# Designing an antibody against the cytochrome b5 domain of a nitrate reductase

A lysine on a surface loop is the landmark of this site, and both chains of the starting antibody gather around it. It belongs to the target, the cytochrome b5 heme-binding domain of nitrate reductase [NADPH] from Phytophthora infestans.

Target sequence: LPLIFADEVAKHNSKKSCWFICRDLVYDATPFLDEHPGGATSILLCGGTDCTDEFESIHSTKAWQMLKKYCIGRCS

Starting antibody Fv: VH: EVQLVQSGAEVKKPGESLKISCKGSGYSITNDYIGWVRQMPGKGLEWMGIINISVSATRYSPSFQGQVTISADKSITTAYLQWSSLKASDTAMYYCARHSPKKTDFWMDLWGQGTLVTVSS VL: DIVMTQTPLSSPVTLGQPASISCRSSQSLLDSDGNNSLSWLQQRPGQPPRLLIYEASNRASGVPDRFSGSGAGTDFTLKISRVEAEDVGVYYCMQYLAFPLTFGGGTKVEIK

Structure prediction before any mutation:
């Protein structure tokens, strides 16, 4: 997995490009904002940040499984 | 009627702590996000941050990170804004406003009445 | 942060005449669906803000049709076709494309 700095993740904090960190992995969740509007706000609020606690407590197991395919790197 | 109801006006001295509240009336805000907005006297609006009440997940504006604490008590469906040590520059009107999680384009459709905080020696 | 710049700072208008308020963002507010992530808020004297317009051009519930929003990308306009006494107040644009959410500096509409 590529290493991605937290400063780079922070730039992706919008509806145009939404990345977040969960369990030290970086996910590009931008495609999910359009595909899953019922959960899109909680994902957007993660944009650019470490959302490990929020993601584990708010999102369903199905949402978590769907996002695994969009892992793009490891945060350092 | 559907409302956000905030706690009453506060007069405080520098160095004192303060916790103000925002609560839904006429509906359940359990699935909503509550944002906090500051308006300094004669000035515009500043977004401070937001909380999901049901899980107490927060996000702060960088300008307010470390300056305030946003929290919630989901058992009474109430959001809070809190200072550990007030400064005179904290004198302002503070509003809560909601965002429904169902759409990313419907922000701040319901506002509280505001809580005036005055900090003076 | 996305910077929002409003003009004019003050807009004195004669009752029944139109008013026009400009908002400019430091970067495009178009999202991936082609929607503009911009709202207009109204704050009457002594009152909290209220939502007028979302997605640049959609009126919120209960907002009279004399209010209209237009524009795209970085340039947006709020128009009041015929100003009434109850329209006095400060109008803010707000972007919700990216965090943190940011507001324009406000435009005061007043009757001259």
């Amino acid at each position: 997995l590529p290493l991605i700095f937290a400063d780079e993740v922070a730039k992706h904090n919008s509806k145009k490009s939404c990345w977040f960190i969960c369990r030290d992995l970086v996910y590009d969740a931008t495609p999910f904002l359009d595909e899953h509007p019922g959960g899109a706000t909680s994902i957007l609020l993660c944009g650019g940040t470490d959302c490990t606690d929020e993601f584990e407590s708010i999102h369903s197991t199905k949402a978590w499984q769907m996002l695994k395919k969009y892992c793009i790197g490891r945060c350092s | 009627e559907v409302q956000l109801v905030q706690s009453g006006a506060e007069v405080k001295k520098p160095g004192e702590s303060l916790k103000i509240s925002c609560k839904g009336s006429g509906y359940s805000i359990t699935n909503d996000y509550i944002g906090w907005v500051r308006q300094m006297p004669g000035k515009g609006l500043e977004w401070m941050g937001i909380i999901n009440i049901s899980v107490s997940a927060t996000r702060y504006s960088p300008s307010f990170q470390g300056q305030v604490t946003i929290s919630a008590d989901k058992s009474i469906t109430t959001a809070y804004l809190q200072w550990s040590s007030l400064k005179a520059s904290d004198t302002a009107m503070y509003y809560c406003a909601r965002h429904s999680p169902k759409k990313t384009d419907f922000w701040m459709d319901l506002w509280g009445q505001g809580t005036l905080v005055t900090v003076s020696s | 942060d996305i910077v929002m710049t409003q003009t004019p700072l003050s807009s004195p208008v004669t009752l029944g005449q139109p008013a026009s308020i400009s908002c400019r963002s430091s970067q495009s507010l178009l999202d991936s669906d082609g929607n503009n992530s911009l709202s207009w808020l109204q704050q009457r004297p002594g009152q909290p803000p209220r939502l007028l317009i979302y997605e640049a051009s959609n009126r919120a519930s209960g907002v009279p049709d004399r209010f209209s929003g237009s524009g795209a990308g970085t340039d947006f306009t709020l128009k009041i076709s015929r100003v009434e006494a109850e329209d006095v107040g400060v109008y803010y644009c707000m972007q919700y494309l990216a965090f943190p959410l940011t507001f324009g500096g406000g435009t005061k509409v007043e009757i001259k």

Every structure here, and every gain, loss or tie, is computed rather than measured. Numbering is sequential along each chain, and binder residues are marked heavy or light.

The lysine is target K15, initially contacted by heavy T104 and light D31, S37, Y96 and L97. Nearby, heavy Y33 and light F99 cover a helical patch formed by target T41, L44 and L45. Each step mutates the best design so far, beginning with this one.

## The heavy-chain loops and their neighbors

Step 1. Heavy A57 rests against target E54, and heavy P101 grazes target T41. What does heavy A57Y/P101Y do?

Prediction: The calculation finds little difference, and the starting design stays. Heavy Y57 reaches target L45, C51 and E54 and hydrogen-bonds to T49, while heavy Y101 makes only glancing contact. Heavy T104 loses its bond to target K15, which may offset the additions.

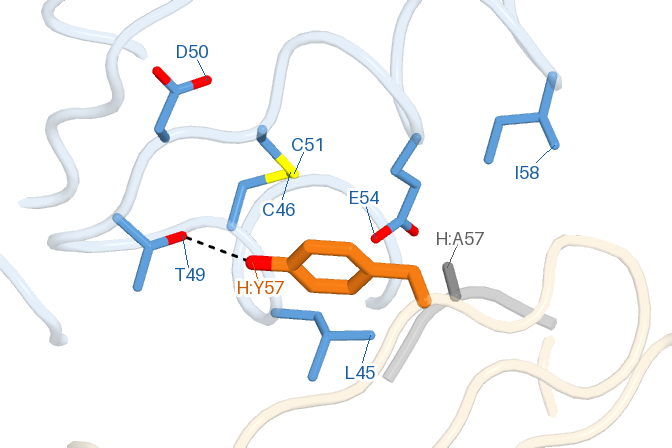
Heavy A57Y near target L45, T49, C51 and E54, with the old side chain gray, the new one orange and target residues blue. The close-ups each come from a single predicted structure, whose polar contacts are dashed; the text follows the consensus of the predictions, so the two can differ.

Step 2. Heavy D105 brushes target K15, and light A98 sits against target S14. How does heavy D105L with light A98N fare?

Prediction: The pair underperforms in silico and is dropped. No reliable pose emerges, so contacts cannot explain the loss or assign it to either mutation.

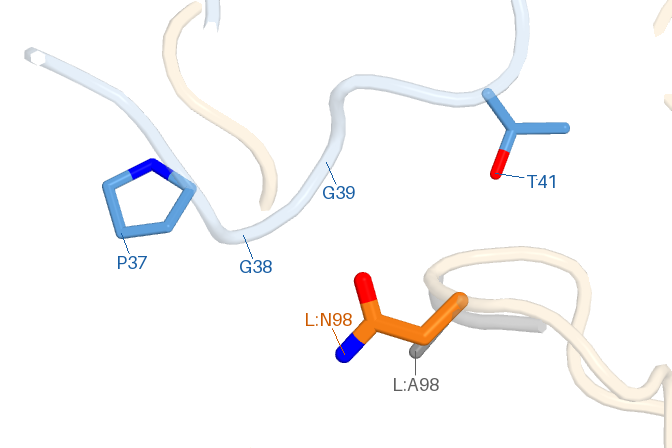
Light A98N, with the old binder laid onto the new pose, near target P37, G38, G39 and T41.

Step 3. What if heavy A57L alone enlarges the alanine lying against target E54?

Prediction: Computed affinity holds level, and the alanine stays. The leucine adds contact with target L45, but heavy T104 loses its bond to target K15. Extra bulk here seems to trade one contact for another.

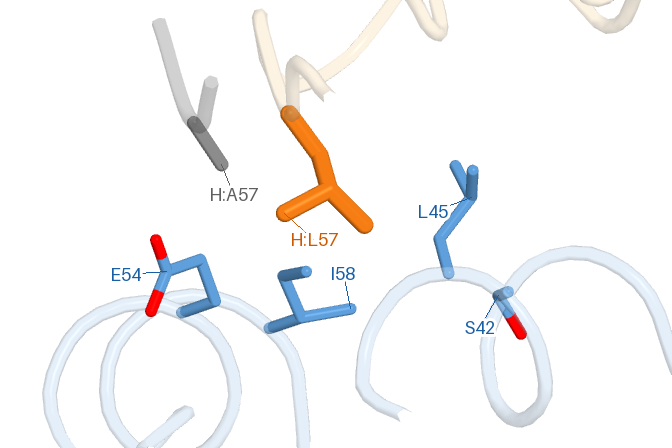
Heavy A57L beside target S42, L45, E54 and I58.

Step 4. What follows when heavy D105G removes the acidic side chain at the edge of target K15?

Prediction: The mutation is predicted to destabilize the complex and is discarded. The pose is uncertain. Since both replacements of this aspartate accompany losses, it may support the shape of CDR-H3 or supply useful charge near the lysine.

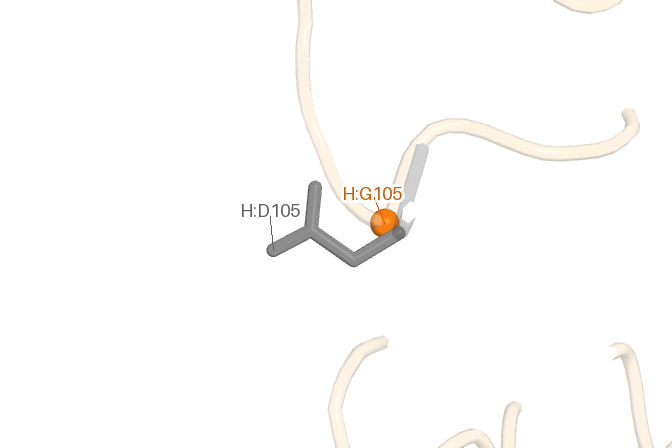
Heavy D105G, with the old binder laid onto the new pose and no target residue close enough to draw.

Step 5. Heavy N52 has no steady partner, whereas heavy T104 bonds to target K15 through its backbone and touches target K15, A40 and L44. What comes of heavy N52I/T104Q?

Prediction: Modelled affinity falls, and neither mutation is kept. Without a dependable pose, the cause remains open.

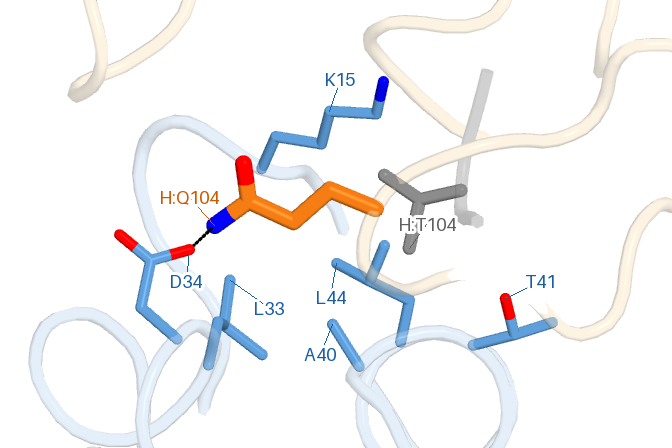
Heavy T104Q among target K15, L33, D34, A40 and L44.

Step 6. Heavy T104Y replaces the same threonine, and light S28Y replaces a serine that skims target K16. How do they perform together?

Prediction: They tie in silico with the starting design, which stays. Heavy Y104 keeps the backbone bond to target K15 and adds hydrogen bonds to target L33 and D34, while light Y28 finds no steady partner. The new bonds may only repay the cost of stripping water from polar groups.

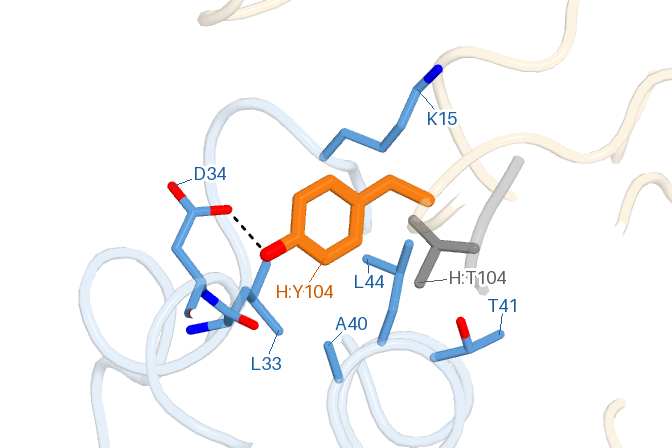
Heavy T104Y among target K15, L33, D34, A40 and L44.

## The lysine loop and the adjoining helices

Step 7. Light D33 lies near the similarly charged target D34, and light Y96 leans on target K15. What is the effect of light D33N/Y96E?

Prediction: Computed affinity rises, making this the best design so far. Light N33 and E96 only graze their respective partners, and heavy F106 now meets target K15. Relief of the repulsion between aspartates is a plausible reason, though an acid near the lysine could also help.

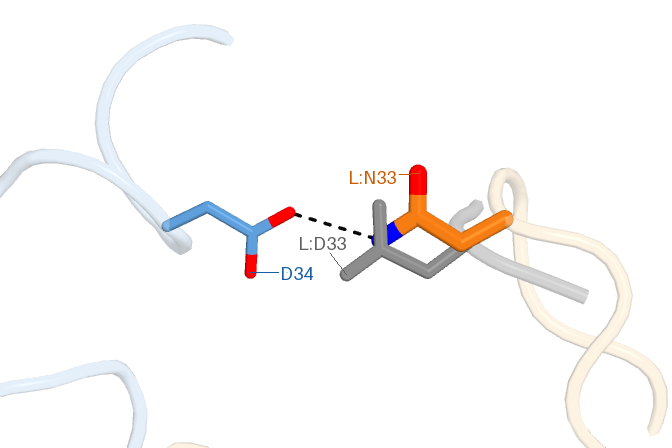
Light D33N beside target D34.

Step 8. Heavy V55 touches target I58, and heavy R59 hydrogen-bonds to the backbone of target L45. Where does heavy V55I/R59H lead?

Prediction: The pair is disfavored by the calculation and set aside. Both contacts survive, but heavy Y33, A57 and F106 lose their packing against target S42, E54 and T41, respectively. The heavy chain may sit less snugly, and either mutation could be responsible.

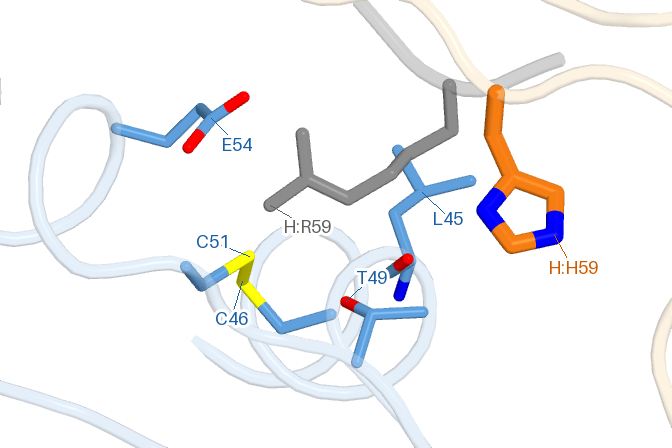
Heavy R59H near target L45, C46, T49, C51 and E54.

Step 9. Heavy K103 makes faint contact with target A40 and T41, as light L30 does with target K16. What happens with heavy K103G and light L30V?

Prediction: The computed effect is neutral, so the pair is not adopted. Heavy G103 forms a backbone bond with target P37, and light V30 remains marginal. Heavy Y33 loses its packing against target L45, possibly cancelling any benefit.

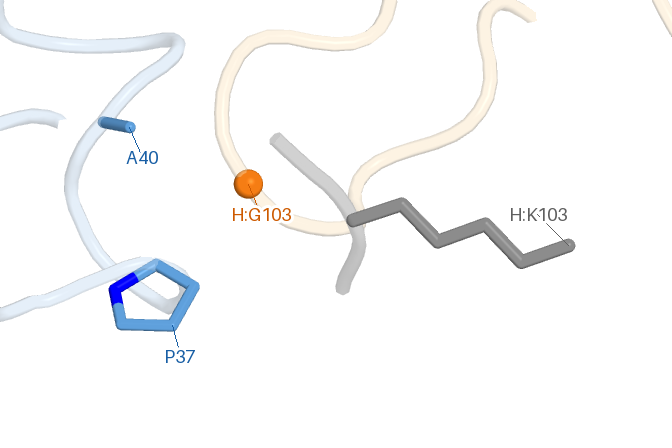
Heavy K103G, with the old binder laid onto the new pose, near target P37 and A40.

Step 10. Light L30 and S32 just reach target K16 and K15, respectively. What does light L30V/S32N bring?

Prediction: It brings a predicted gain, and both mutations are carried forward. Light N32 lies against target K16 and hydrogen-bonds to its backbone, while light V30 still only grazes it. The longer amide probably reaches a backbone group that serine cannot, although it is not tested without the valine.

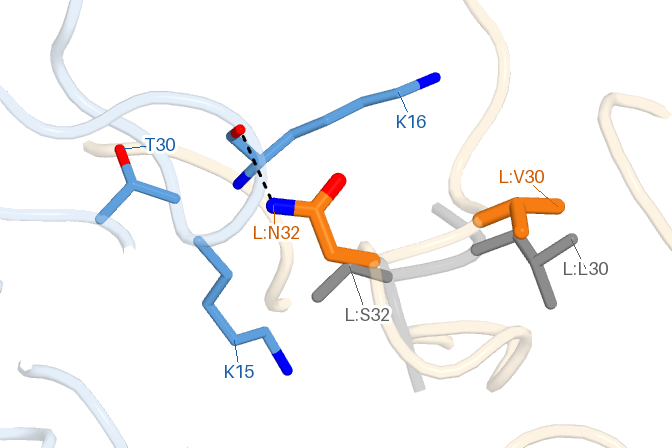
Light L30V/S32N near target K15, K16 and T30.

## CDR-H3 and CDR-L3

Step 11. Neither heavy P101 nor light L101 now touches the target steadily. Does heavy P101S with light L101F matter?

Prediction: Expected affinity hardly moves, and the pair is left behind. Neither new residue gains a steady contact. Hydrogen bonds appear elsewhere, including between heavy Y33 and target T41, without a net benefit.

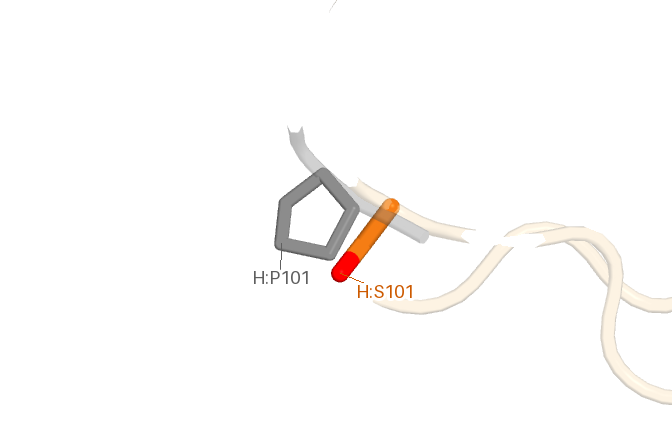
Heavy P101S, with no target residue close enough to draw.

Step 12. Heavy K103 now brushes only target A40. What does heavy K103G do by itself?

Prediction: It is predicted to stabilize the complex slightly and is kept. The glycine backbone hydrogen-bonds to target P37 and T41, perhaps because a flexible residue without a side chain can approach the helix more closely. Given the tie in step 9, the benefit appears small and dependent on the surrounding sequence.

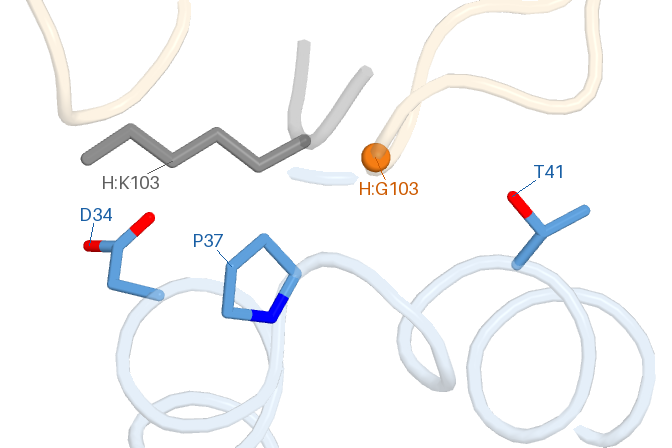
Heavy K103G near target D34, P37 and T41.

Step 13. Light L97 lies along target K15 and K16 and bonds to the K15 backbone, while light A98 touches target S14. How does light L97D/A98S compare?

Prediction: The result is a predicted loss, and the pair is rejected. Light D97 keeps the backbone bond and forms a salt bridge with target K16, but packing fades at both positions, and light N32 loses its bond to that lysine. An exposed charge pair may be a poor exchange for nonpolar contact with the lysines' hydrocarbon stems.

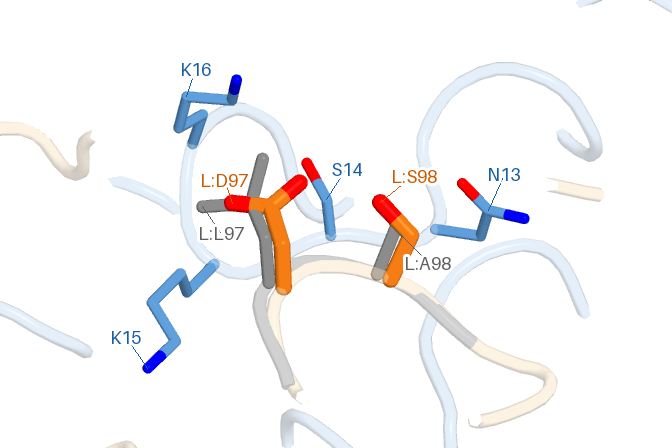
Light L97D/A98S along target N13, S14, K15 and K16.

## The leucine patch and the neighboring loop

Step 14. Heavy I50 presses against target L45. What if heavy I50V shortens it by one carbon?

Prediction: The calculation has no clear preference, so isoleucine stays. Valine scarcely reaches target L45, suggesting that this particular contact contributes little.

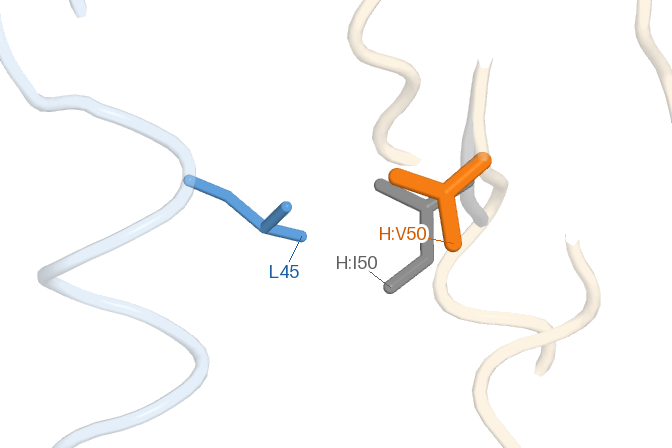
Heavy I50V beside target L45.

Step 15. Light E96 bonds through its backbone to target K15, and light A98 rests on target S14. What results from light E96Y/A98Q?

Prediction: Modelled affinity is about the same, and the best design so far stands. Light Y96 grazes target K15, and light Q98 maintains contact with target S14. Light D31 gains a salt bridge to target K15, while heavy G103 loses its bonds to target T41. Tolerance of the restored tyrosine hints that light D33N matters more in step 7, but the accompanying glutamine prevents a clean test.

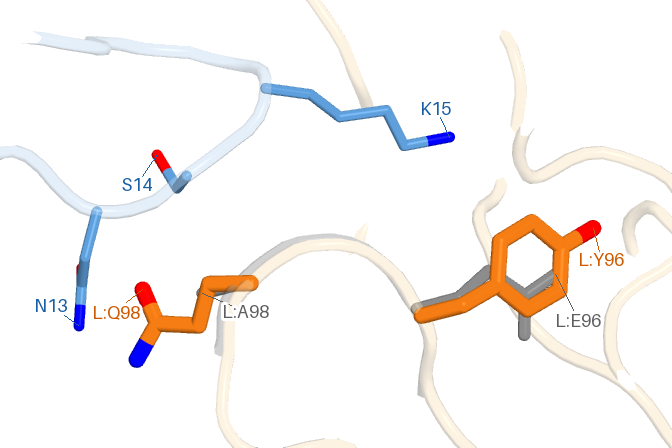
Light E96Y/A98Q near target N13, S14 and K15.

Step 16. Heavy N52 skims target S42 and L45. Light F99 covers target L44 and L45, with its backbone bonded to target N13. How does heavy N52L with light F99V fare?

Prediction: The pair draws level in silico and is not retained. Heavy L52 meets target I58, while light V99 holds target N13 and L44 but releases L45. New contact between heavy H99 and target T41 may help compensate.

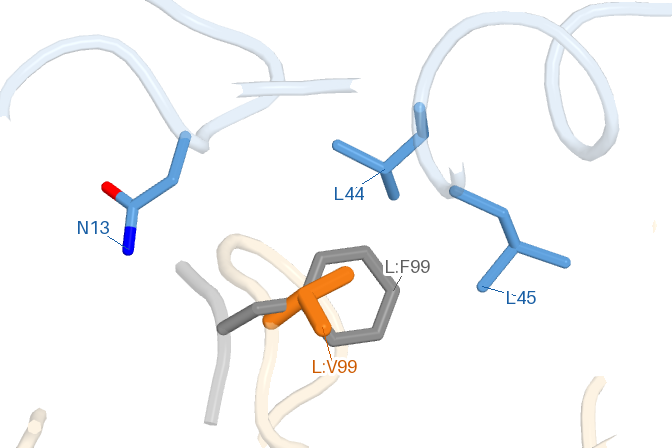
Light F99V near target N13, L44 and L45.

## The whole interface

The overall best design comes from step 12 and carries heavy K103G and light L30V/S32N/D33N/Y96E. It far outperforms the start in silico, and its interface is predicted with moderate confidence.

Final sequence: VH: EVQLVQSGAEVKKPGESLKISCKGSGYSITNDYIGWVRQMPGKGLEWMGIINISVSATRYSPSFQGQVTISADKSITTAYLQWSSLKASDTAMYYCARHSPKGTDFWMDLWGQGTLVTVSS VL: DIVMTQTPLSSPVTLGQPASISCRSSQSLVDNNGNNSLSWLQQRPGQPPRLLIYEASNRASGVPDRFSGSGAGTDFTLKISRVEAEDVGVYYCMQELAFPLTFGGGTKVEIK

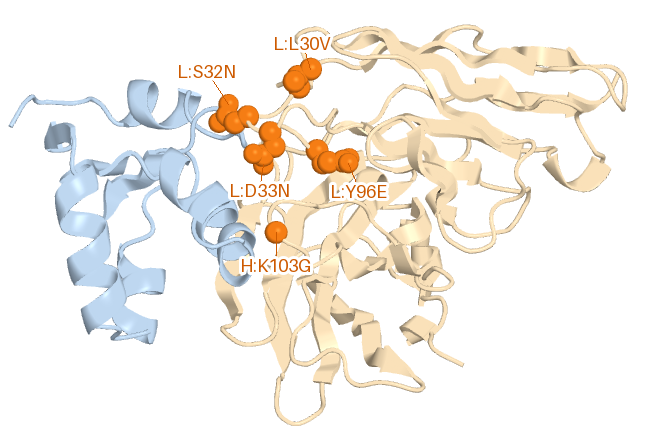
The final complex, with the target pale blue, the binder pale orange and side chains that differ from the start as orange spheres.

The predictions favor a binder that holds the target's N13 to K16 loop through both hydrogen bonds and packing. The backbones of heavy T104 and light E96, L97 and F99 supply bonds, joined by the small polar side chains of light N32 and S37. Nonpolar light L97 and A98 supply packing. At light 33, a neutral amide appears preferable to an acid facing target D34.

On the helical face, aromatic and aliphatic side chains at heavy Y33, I50 and F106 and light F99 cover target T41, L44 and L45, with some tolerance for smaller residues at heavy 50 and light 99. Heavy R59 bonds to the adjoining target backbone, and glycine at heavy 103 offers a slight predicted advantage.

Added bulk at heavy 57 or 101 brings no computed gain in the combinations tried. The predictions favor keeping heavy D105 and avoiding the pairs heavy N52I/T104Q, heavy V55I/R59H and light L97D/A98S, the last of which gives up packing along the lysine loop for a salt bridge.